# Designing a nanobody against a bacterial carrier domain-containing protein

Target sequence: MDSNQVADVVIAEICATVPELSQREITRAHSMAELGVDSIERSEIILASMERLGLKIPMVQLHGPRTIGELADLLHAKLGG

Starting nanobody, numbered sequentially: QLQLVESGGGLVQAGGSMRLSCAASGTIIRYIMGWHRQAPGKQRELVARILRRRIKYDDSVKGRFTISRDNTKNTVYLQMNSLKVEDTAVYYCAAADILYMVGFDDFDYWGQGTQVTVSS

A model of the two together, with the target as the first chain:
Amino acid sequence: MDSNQVADVVIAEICATVPELSQREITRAHSMAELGVDSIERSEIILASMERLGLKIPMVQLHGPRTIGELADLLHAKLGG
Amino acid sequence: QLQLVESGGGLVQAGGSMRLSCAASGTIIRYIMGWHRQAPGKQRELVARILRRRIKYDDSVKGRFTISRDNTKNTVYLQMNSLKVEDTAVYYCAAADILYMVGFDDFDYWGQGTQVTVSS
Repeated sequence: MDSNQVADVVIAEICATVPELSQREITRAHSMAELGVDSIERSEIILASMERLGLKIPMVQLHGPRTIGELADLLHAKLGG
Repeated sequence: QLQLVESGGGLVQAGGSMRLSCAASGTIIRYIMGWHRQAPGKQRELVARILRRRIKYDDSVKGRFTISRDNTKNTVYLQMNSLKVEDTAVYYCAAADILYMVGFDDFDYWGQGTQVTVSS
């Protein structure tokens, strides 16, 4: 699974958690905060994404990325790791 | 230090209904809340968990049990309908701070449990 496929998982979980965003084009360049995703929703999305990816990483290690692409790159690095 | 106290358990006939409550000692808005159960001689198993918008049920209770939360009362509920003898167990309320979770089933805070007994 490459980093773009990881980003697709994150975007799918964004749409599942915040259905209002499912009609919008969401890309790696977008930030969840700028899309109106609050911090609890962000945590929910990340937990669900990790579940699909088979990752178990403490949430405190995942607060740094701002964009979806940065988050996907971090998650992808943990898969290779 | 979140403290959890369950209530509402007891004896019920098969086919009946029962609602469990879990009172928390503080705000629960940032916690994943869950109900687990442990039947005699069995391992403790997840029944249901709820975060803000995500709810998961064990397959054995889907369609019969409903988890809900009231963040203003810091209370979580488990509505149990169409109860079966195999639902007999001690039911535990559980919580995890989302910042320190490693996975959805990694709960840090547990109540004392409430017995639910379903008679045929």

All structures and effects on binding described here come from computation, not from experiment.

## CDR2 and its CDR3 partners

Q: What do the nanobody mutations R53S, R54S and F104I do?

A: The candidate ranks lower than the start and cannot be placed reliably. The arginines form salt bridges with target Glu20 and Glu13, so lost charge is a plausible cause, though Phe104 changes too.

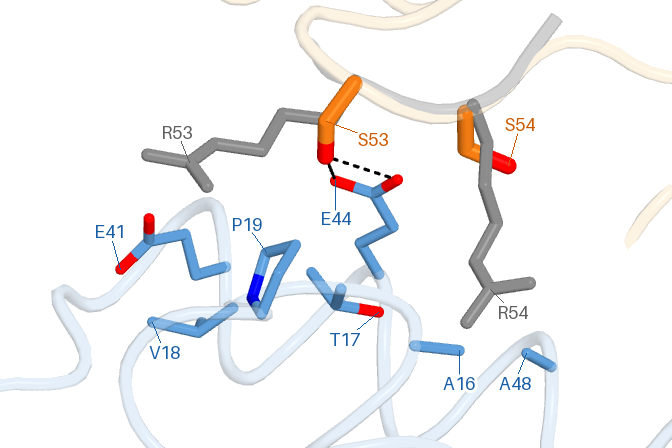
R53S and R54S near target Thr17 and Glu44, with old side chains gray, new ones orange and target residues blue. In every panel, a dashed line is a polar contact in that particular model; the text follows the consensus of the predictions, so the two can differ.

Q: How does the starting design respond to L51I, R53K and L99F?

A: These mutations are predicted to improve binding, and the candidate becomes the working design. Ile51 keeps contact with target Glu44, while Lys53 pairs with target Glu41 instead of Glu20. Where Leu99 only grazes target Met59, Phe99 rests against target Ser39 and His63 and hydrogen-bonds to His63 through its backbone, which may explain the gain.

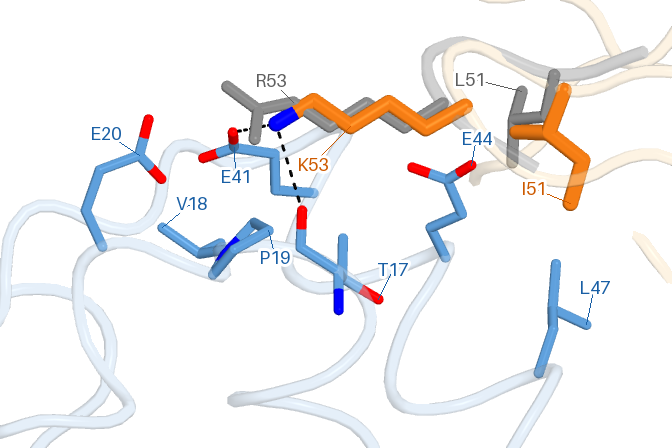
R53K and L51I near target Glu20, Glu41 and Glu44.

Q: What follows from R54S, F99Y and V102E?

A: They are predicted to impair binding. Serine loses Arg54's salt bridge to target Glu13 and hydrogen bonds to Thr17 and Glu44. Tyr99 still meets target His63, and Glu102 target Pro58, making position 54 the likeliest cause.

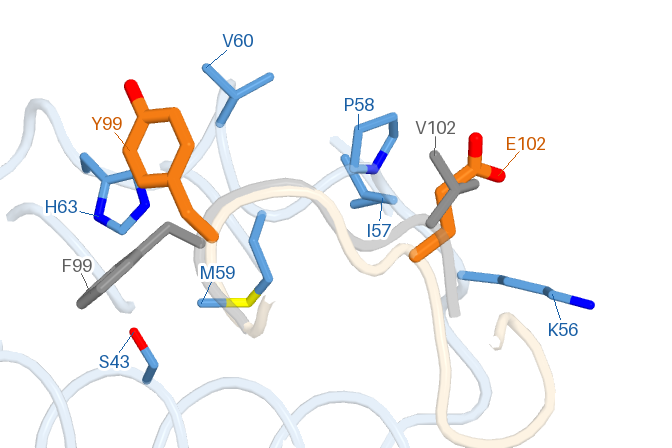
F99Y and V102E near target Pro58, Val60 and His63.

Q: What about I51L, K53R and F104P?

A: The ranking is essentially unchanged, so the working design stays. Leu51 still touches target Glu44, Arg53 pairs with target Glu20 and Glu41, and Pro104 keeps phenylalanine's contacts with target Leu47 and Glu51. Reverting positions 51 and 53 without evident cost hints that Phe99 drives the earlier gain.

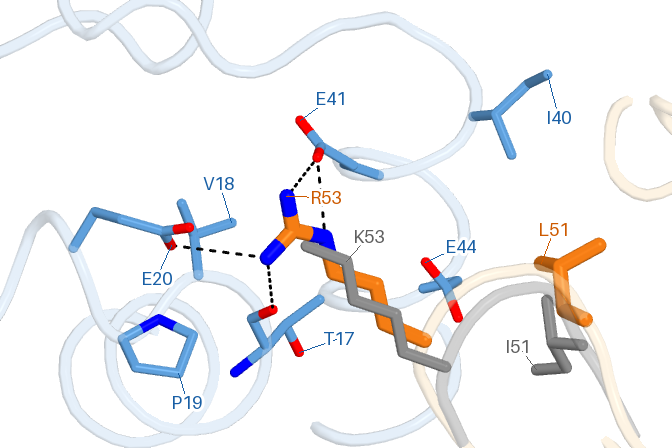
K53R and I51L near target Glu20, Ile40 and Glu44.

## Around target Leu47

Q: How do R49Y, V102W and F104H fare?

A: This candidate ranks lower. Tyr49 replaces a salt bridge to target Glu51 with a hydrogen bond and packing. Trp102 loses valine's contact with target Pro58, and His104 only brushes target Leu47 and Glu51. Nonpolar packing appears to loosen.

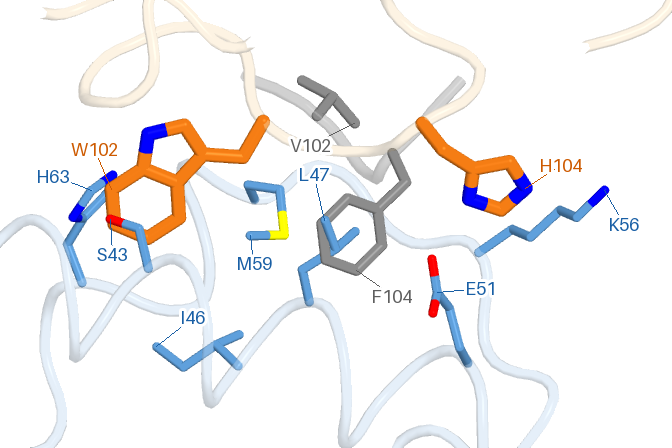
V102W and F104H near target Leu47 and Met59, with the old binder laid onto the new pose.

Q: What happens with I98K, F99T and M101F?

A: They are predicted to diminish binding sharply, and no dependable complex emerges. In the working design, Ile98 and Met101 cover target Leu47 while Phe99 meets target His63. Adding charge and reshaping this hydrophobic group probably spoils the fit.

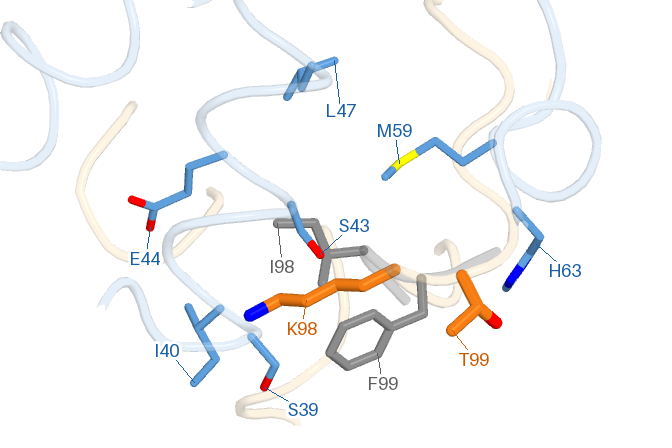
I98K and F99T near target Ser43, Leu47 and His63.

Q: And with M101N, G103F and F104Y?

A: The result ranks far lower. Asn101 loses methionine's contact with target Leu47 and its backbone hydrogen bond to target Met59, and Phe99 leaves target His63. Tyr104 keeps its predecessor's contacts and Phe103 lies against target Lys56 through Pro58, apparently without compensating.

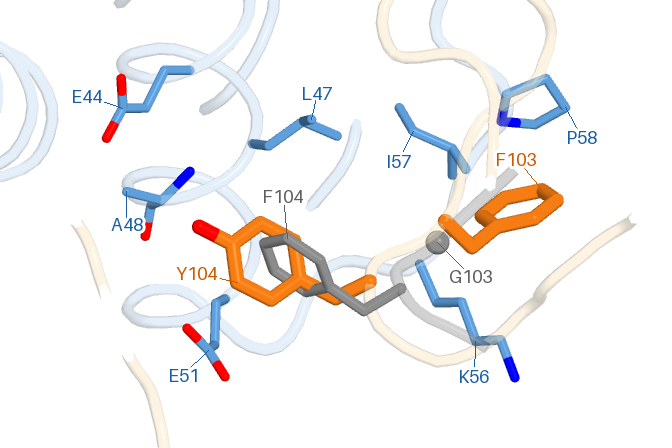
F104Y and G103F near target Leu47, Glu51 and Pro58.

Q: Where do I51Y, R54S and F104L place the design?

A: It ranks much lower, with its position on the target uncertain. Serine again removes the arginine that engages target Glu13 and Thr17, and tyrosine might crowd target Glu44. Neither effect can be separated from that of Leu104.

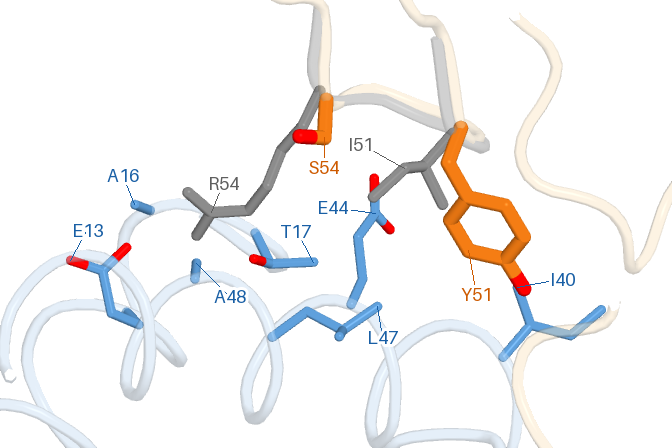
R54S and I51Y near target Glu13, Thr17 and Glu44, with the variant laid onto the earlier design's pose.

Q: What is the effect of I29E, K56F and I98F?

A: Binding is predicted to be greatly impaired, and the modelled arrangement is unreliable. The nanobody's own Lys56 had paired with target Glu51. Removing it and adding glutamate may suit this acidic surface poorly, and Phe98 may be too bulky beside target Ser43 and Leu47.

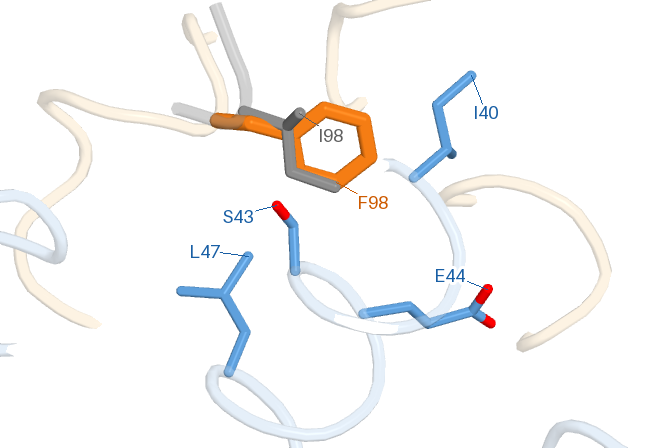
I98F near target Ser43 and Leu47.

## CDR3 and the target's Lys56 loop

Q: How do F99S, M101L and F104P compare with the working design?

A: They rank lower. Leu101 preserves methionine's contacts with target Leu47 and Met59, and Pro104 still touches Leu47. Ser99, however, only skims target His63, suggesting that the missing ring matters.

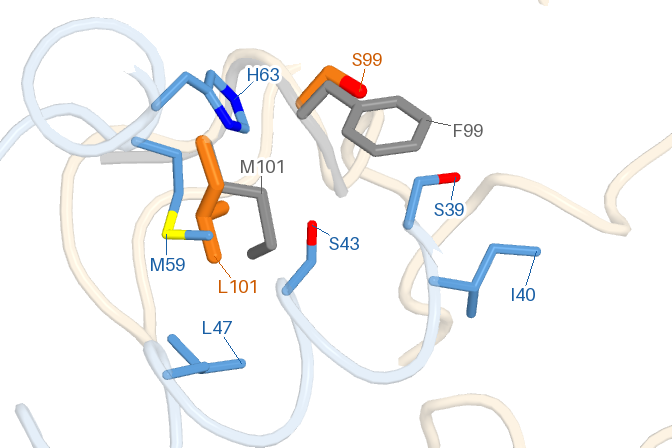
F99S and M101L near target Leu47, Met59 and His63.

Q: What do G103E, F104P and D105A bring?

A: The combination is predicted to diminish binding. Glu103 takes over the salt bridge that Asp105 made with target Lys56, but Pro104 scarcely reaches target Leu47 and Ala105 has no lasting contact. Reduced coverage of the target's helix probably accounts for the drop.

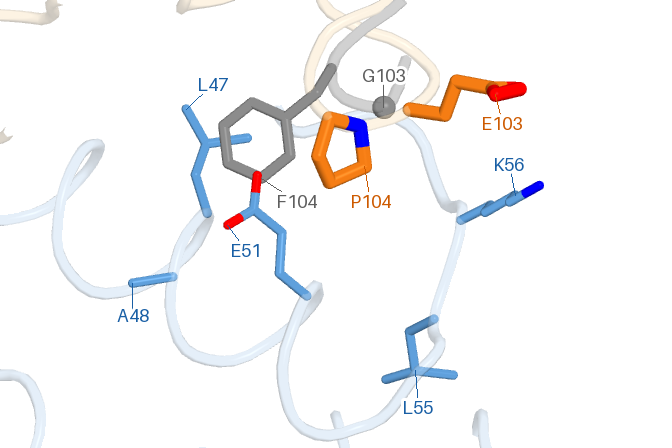
F104P and G103E near target Leu47, Glu51 and Lys56.

Q: What results from R30T, F104P and D105Y?

A: They are predicted to boost binding greatly, and all enter the working design. Tyr105 gives up aspartate's salt bridge to target Lys56, covers target Leu47 and Glu51 as Phe104 did, and hydrogen-bonds to the backbone of target Ala48. Pro104 settles against target Met50, Glu51 and Lys56, and Gly103 gains a backbone hydrogen bond with target Ile57.

Position 30 has no stable contact before or after, and earlier candidates with Pro104 show no gain. Tyrosine, perhaps working with proline, is therefore the likely source.

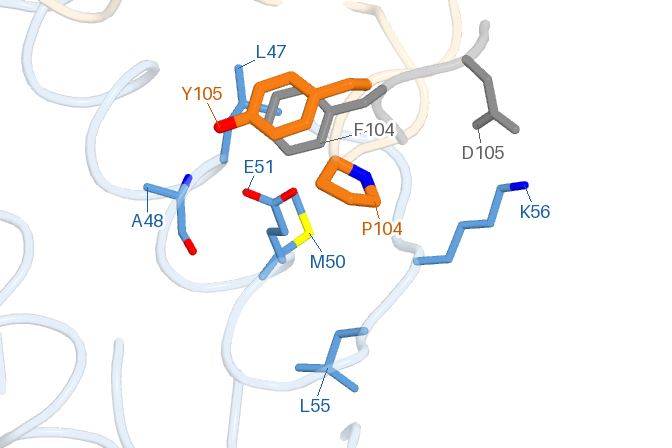
F104P and D105Y near target Leu47, Ala48, Met50 and Glu51.

Q: How does this working design respond to I51L, G103E and P104T?

A: It ranks far lower. Glu103 touches target Lys56 but loses glycine's bond to target Ile57, and Thr104 makes only glancing contacts. Leu51 still meets target Glu44, though Lys53 loses target Glu41. Flexible glycine followed by rigid proline may provide a turn that these replacements cannot.

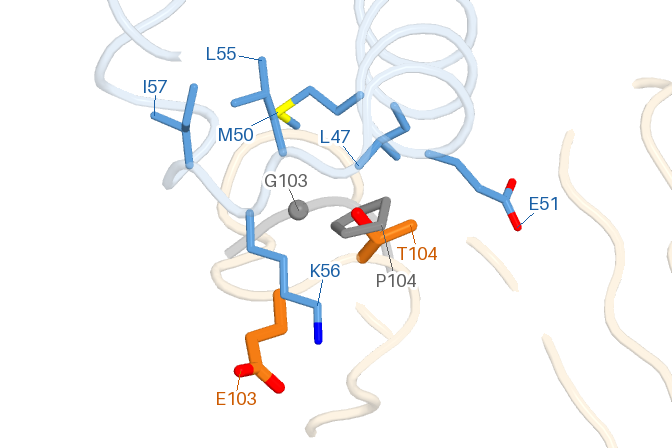
P104T and G103E near target Met50, Lys56 and Ile57.

Q: What about I98L, G103F and P104Y?

A: These are predicted to impair binding severely, leaving no trustworthy structure. Large rings may disrupt the glycine-proline turn, while leucine may fit differently from Ile98 against target Ile40, Ser43 and Leu47.

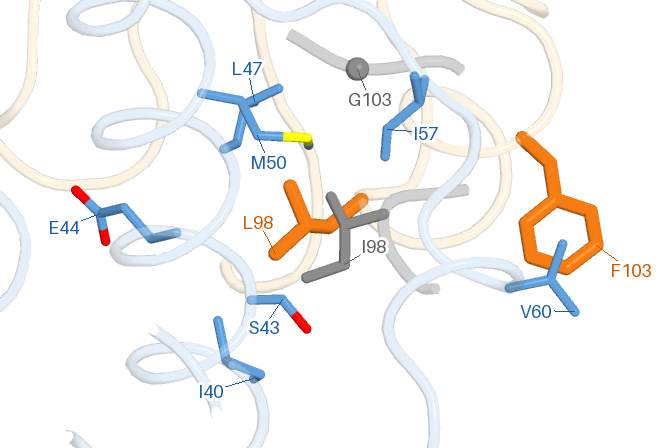
I98L and G103F near target Ile40, Leu47 and Ile57.

Q: How do R49H, F99I and P104S fare?

A: The candidate ranks much lower, and its contacts cannot be assigned with confidence. It replaces the arginine paired with target Glu51, the ring against target His63 and the proline beside target Met50. Any of these changes could contribute.

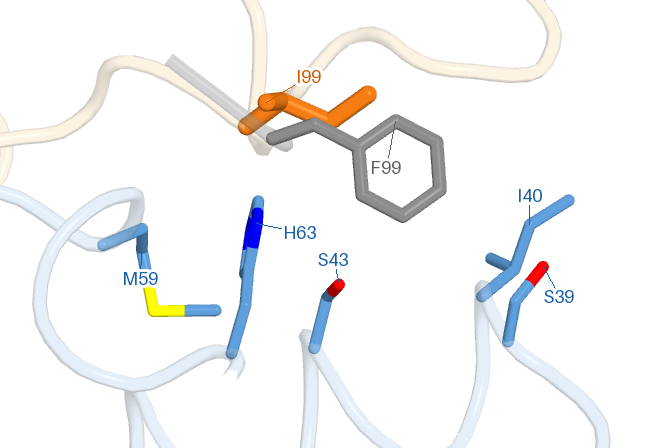
F99I near target Ser39, Ser43 and His63.

Q: What happens with I98F, G103Y and Y105M?

A: Predicted binding diminishes steeply, and the placement is uncertain. Methionine lacks the hydroxyl with which Tyr105 can bond to target Ala48, and rings at positions 98 and 103 may crowd the interface.

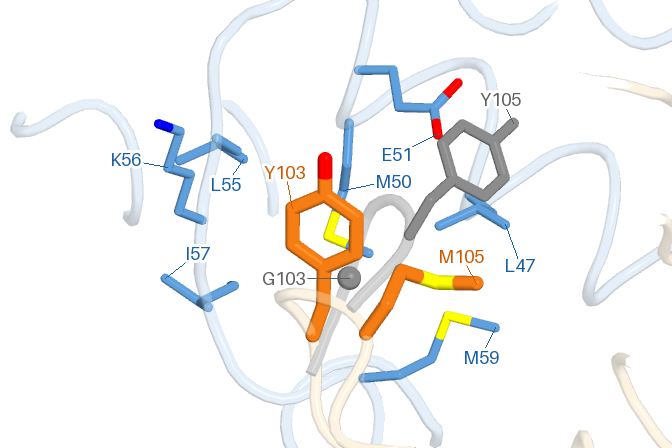
G103Y and Y105M near target Leu47, Glu51 and Ile57.

## The whole interface

The best design carries R30T, L51I, R53K, L99F, F104P and D105Y. It ranks far higher than the start, and its interface is predicted with confidence.

Final sequence: QLQLVESGGGLVQAGGSMRLSCAASGTIITYIMGWHRQAPGKQRELVARIIRKRIKYDDSVKGRFTISRDNTKNTVYLQMNSLKVEDTAVYYCAAADIFYMVGPYDFDYWGQGTQVTVSS

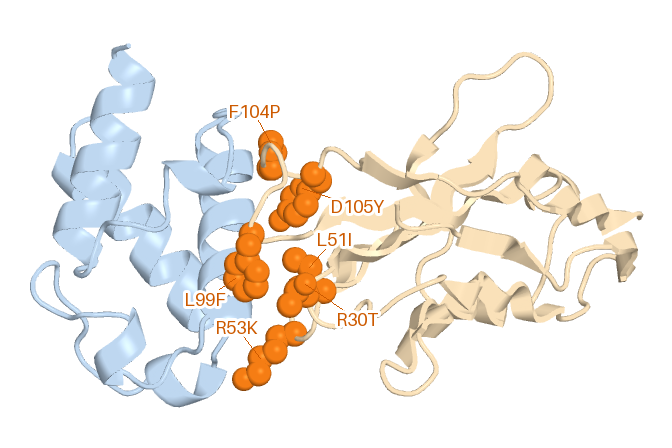
The final complex, with the target pale blue, the nanobody pale orange and side chains that differ from the start as orange spheres.

The predictions favor a positively charged CDR2 facing the target's acidic residues: Arg49 for Glu51, Arg52 for Asp38 and Glu41, lysine or arginine at 53 for Glu41, and Arg54 for Glu13. An aliphatic side chain at nanobody position 51 suits target Glu44.

In CDR3, they favor hydrophobic Ile98 and Met101 around target Leu47, Phe99 against target His63, and Gly103 and Pro104 followed by Tyr105. This arrangement covers the target's helix while nanobody positions 101 and 103 bond backbone to backbone with target Met59 and Ile57.

They disfavor candidates that strip charge from CDR2, put charge or a ring at 98, place small polar residues at 99 or 101, or give 103 a bulky or acidic side chain. Because the mutations come in groups, each single-position preference remains an inference.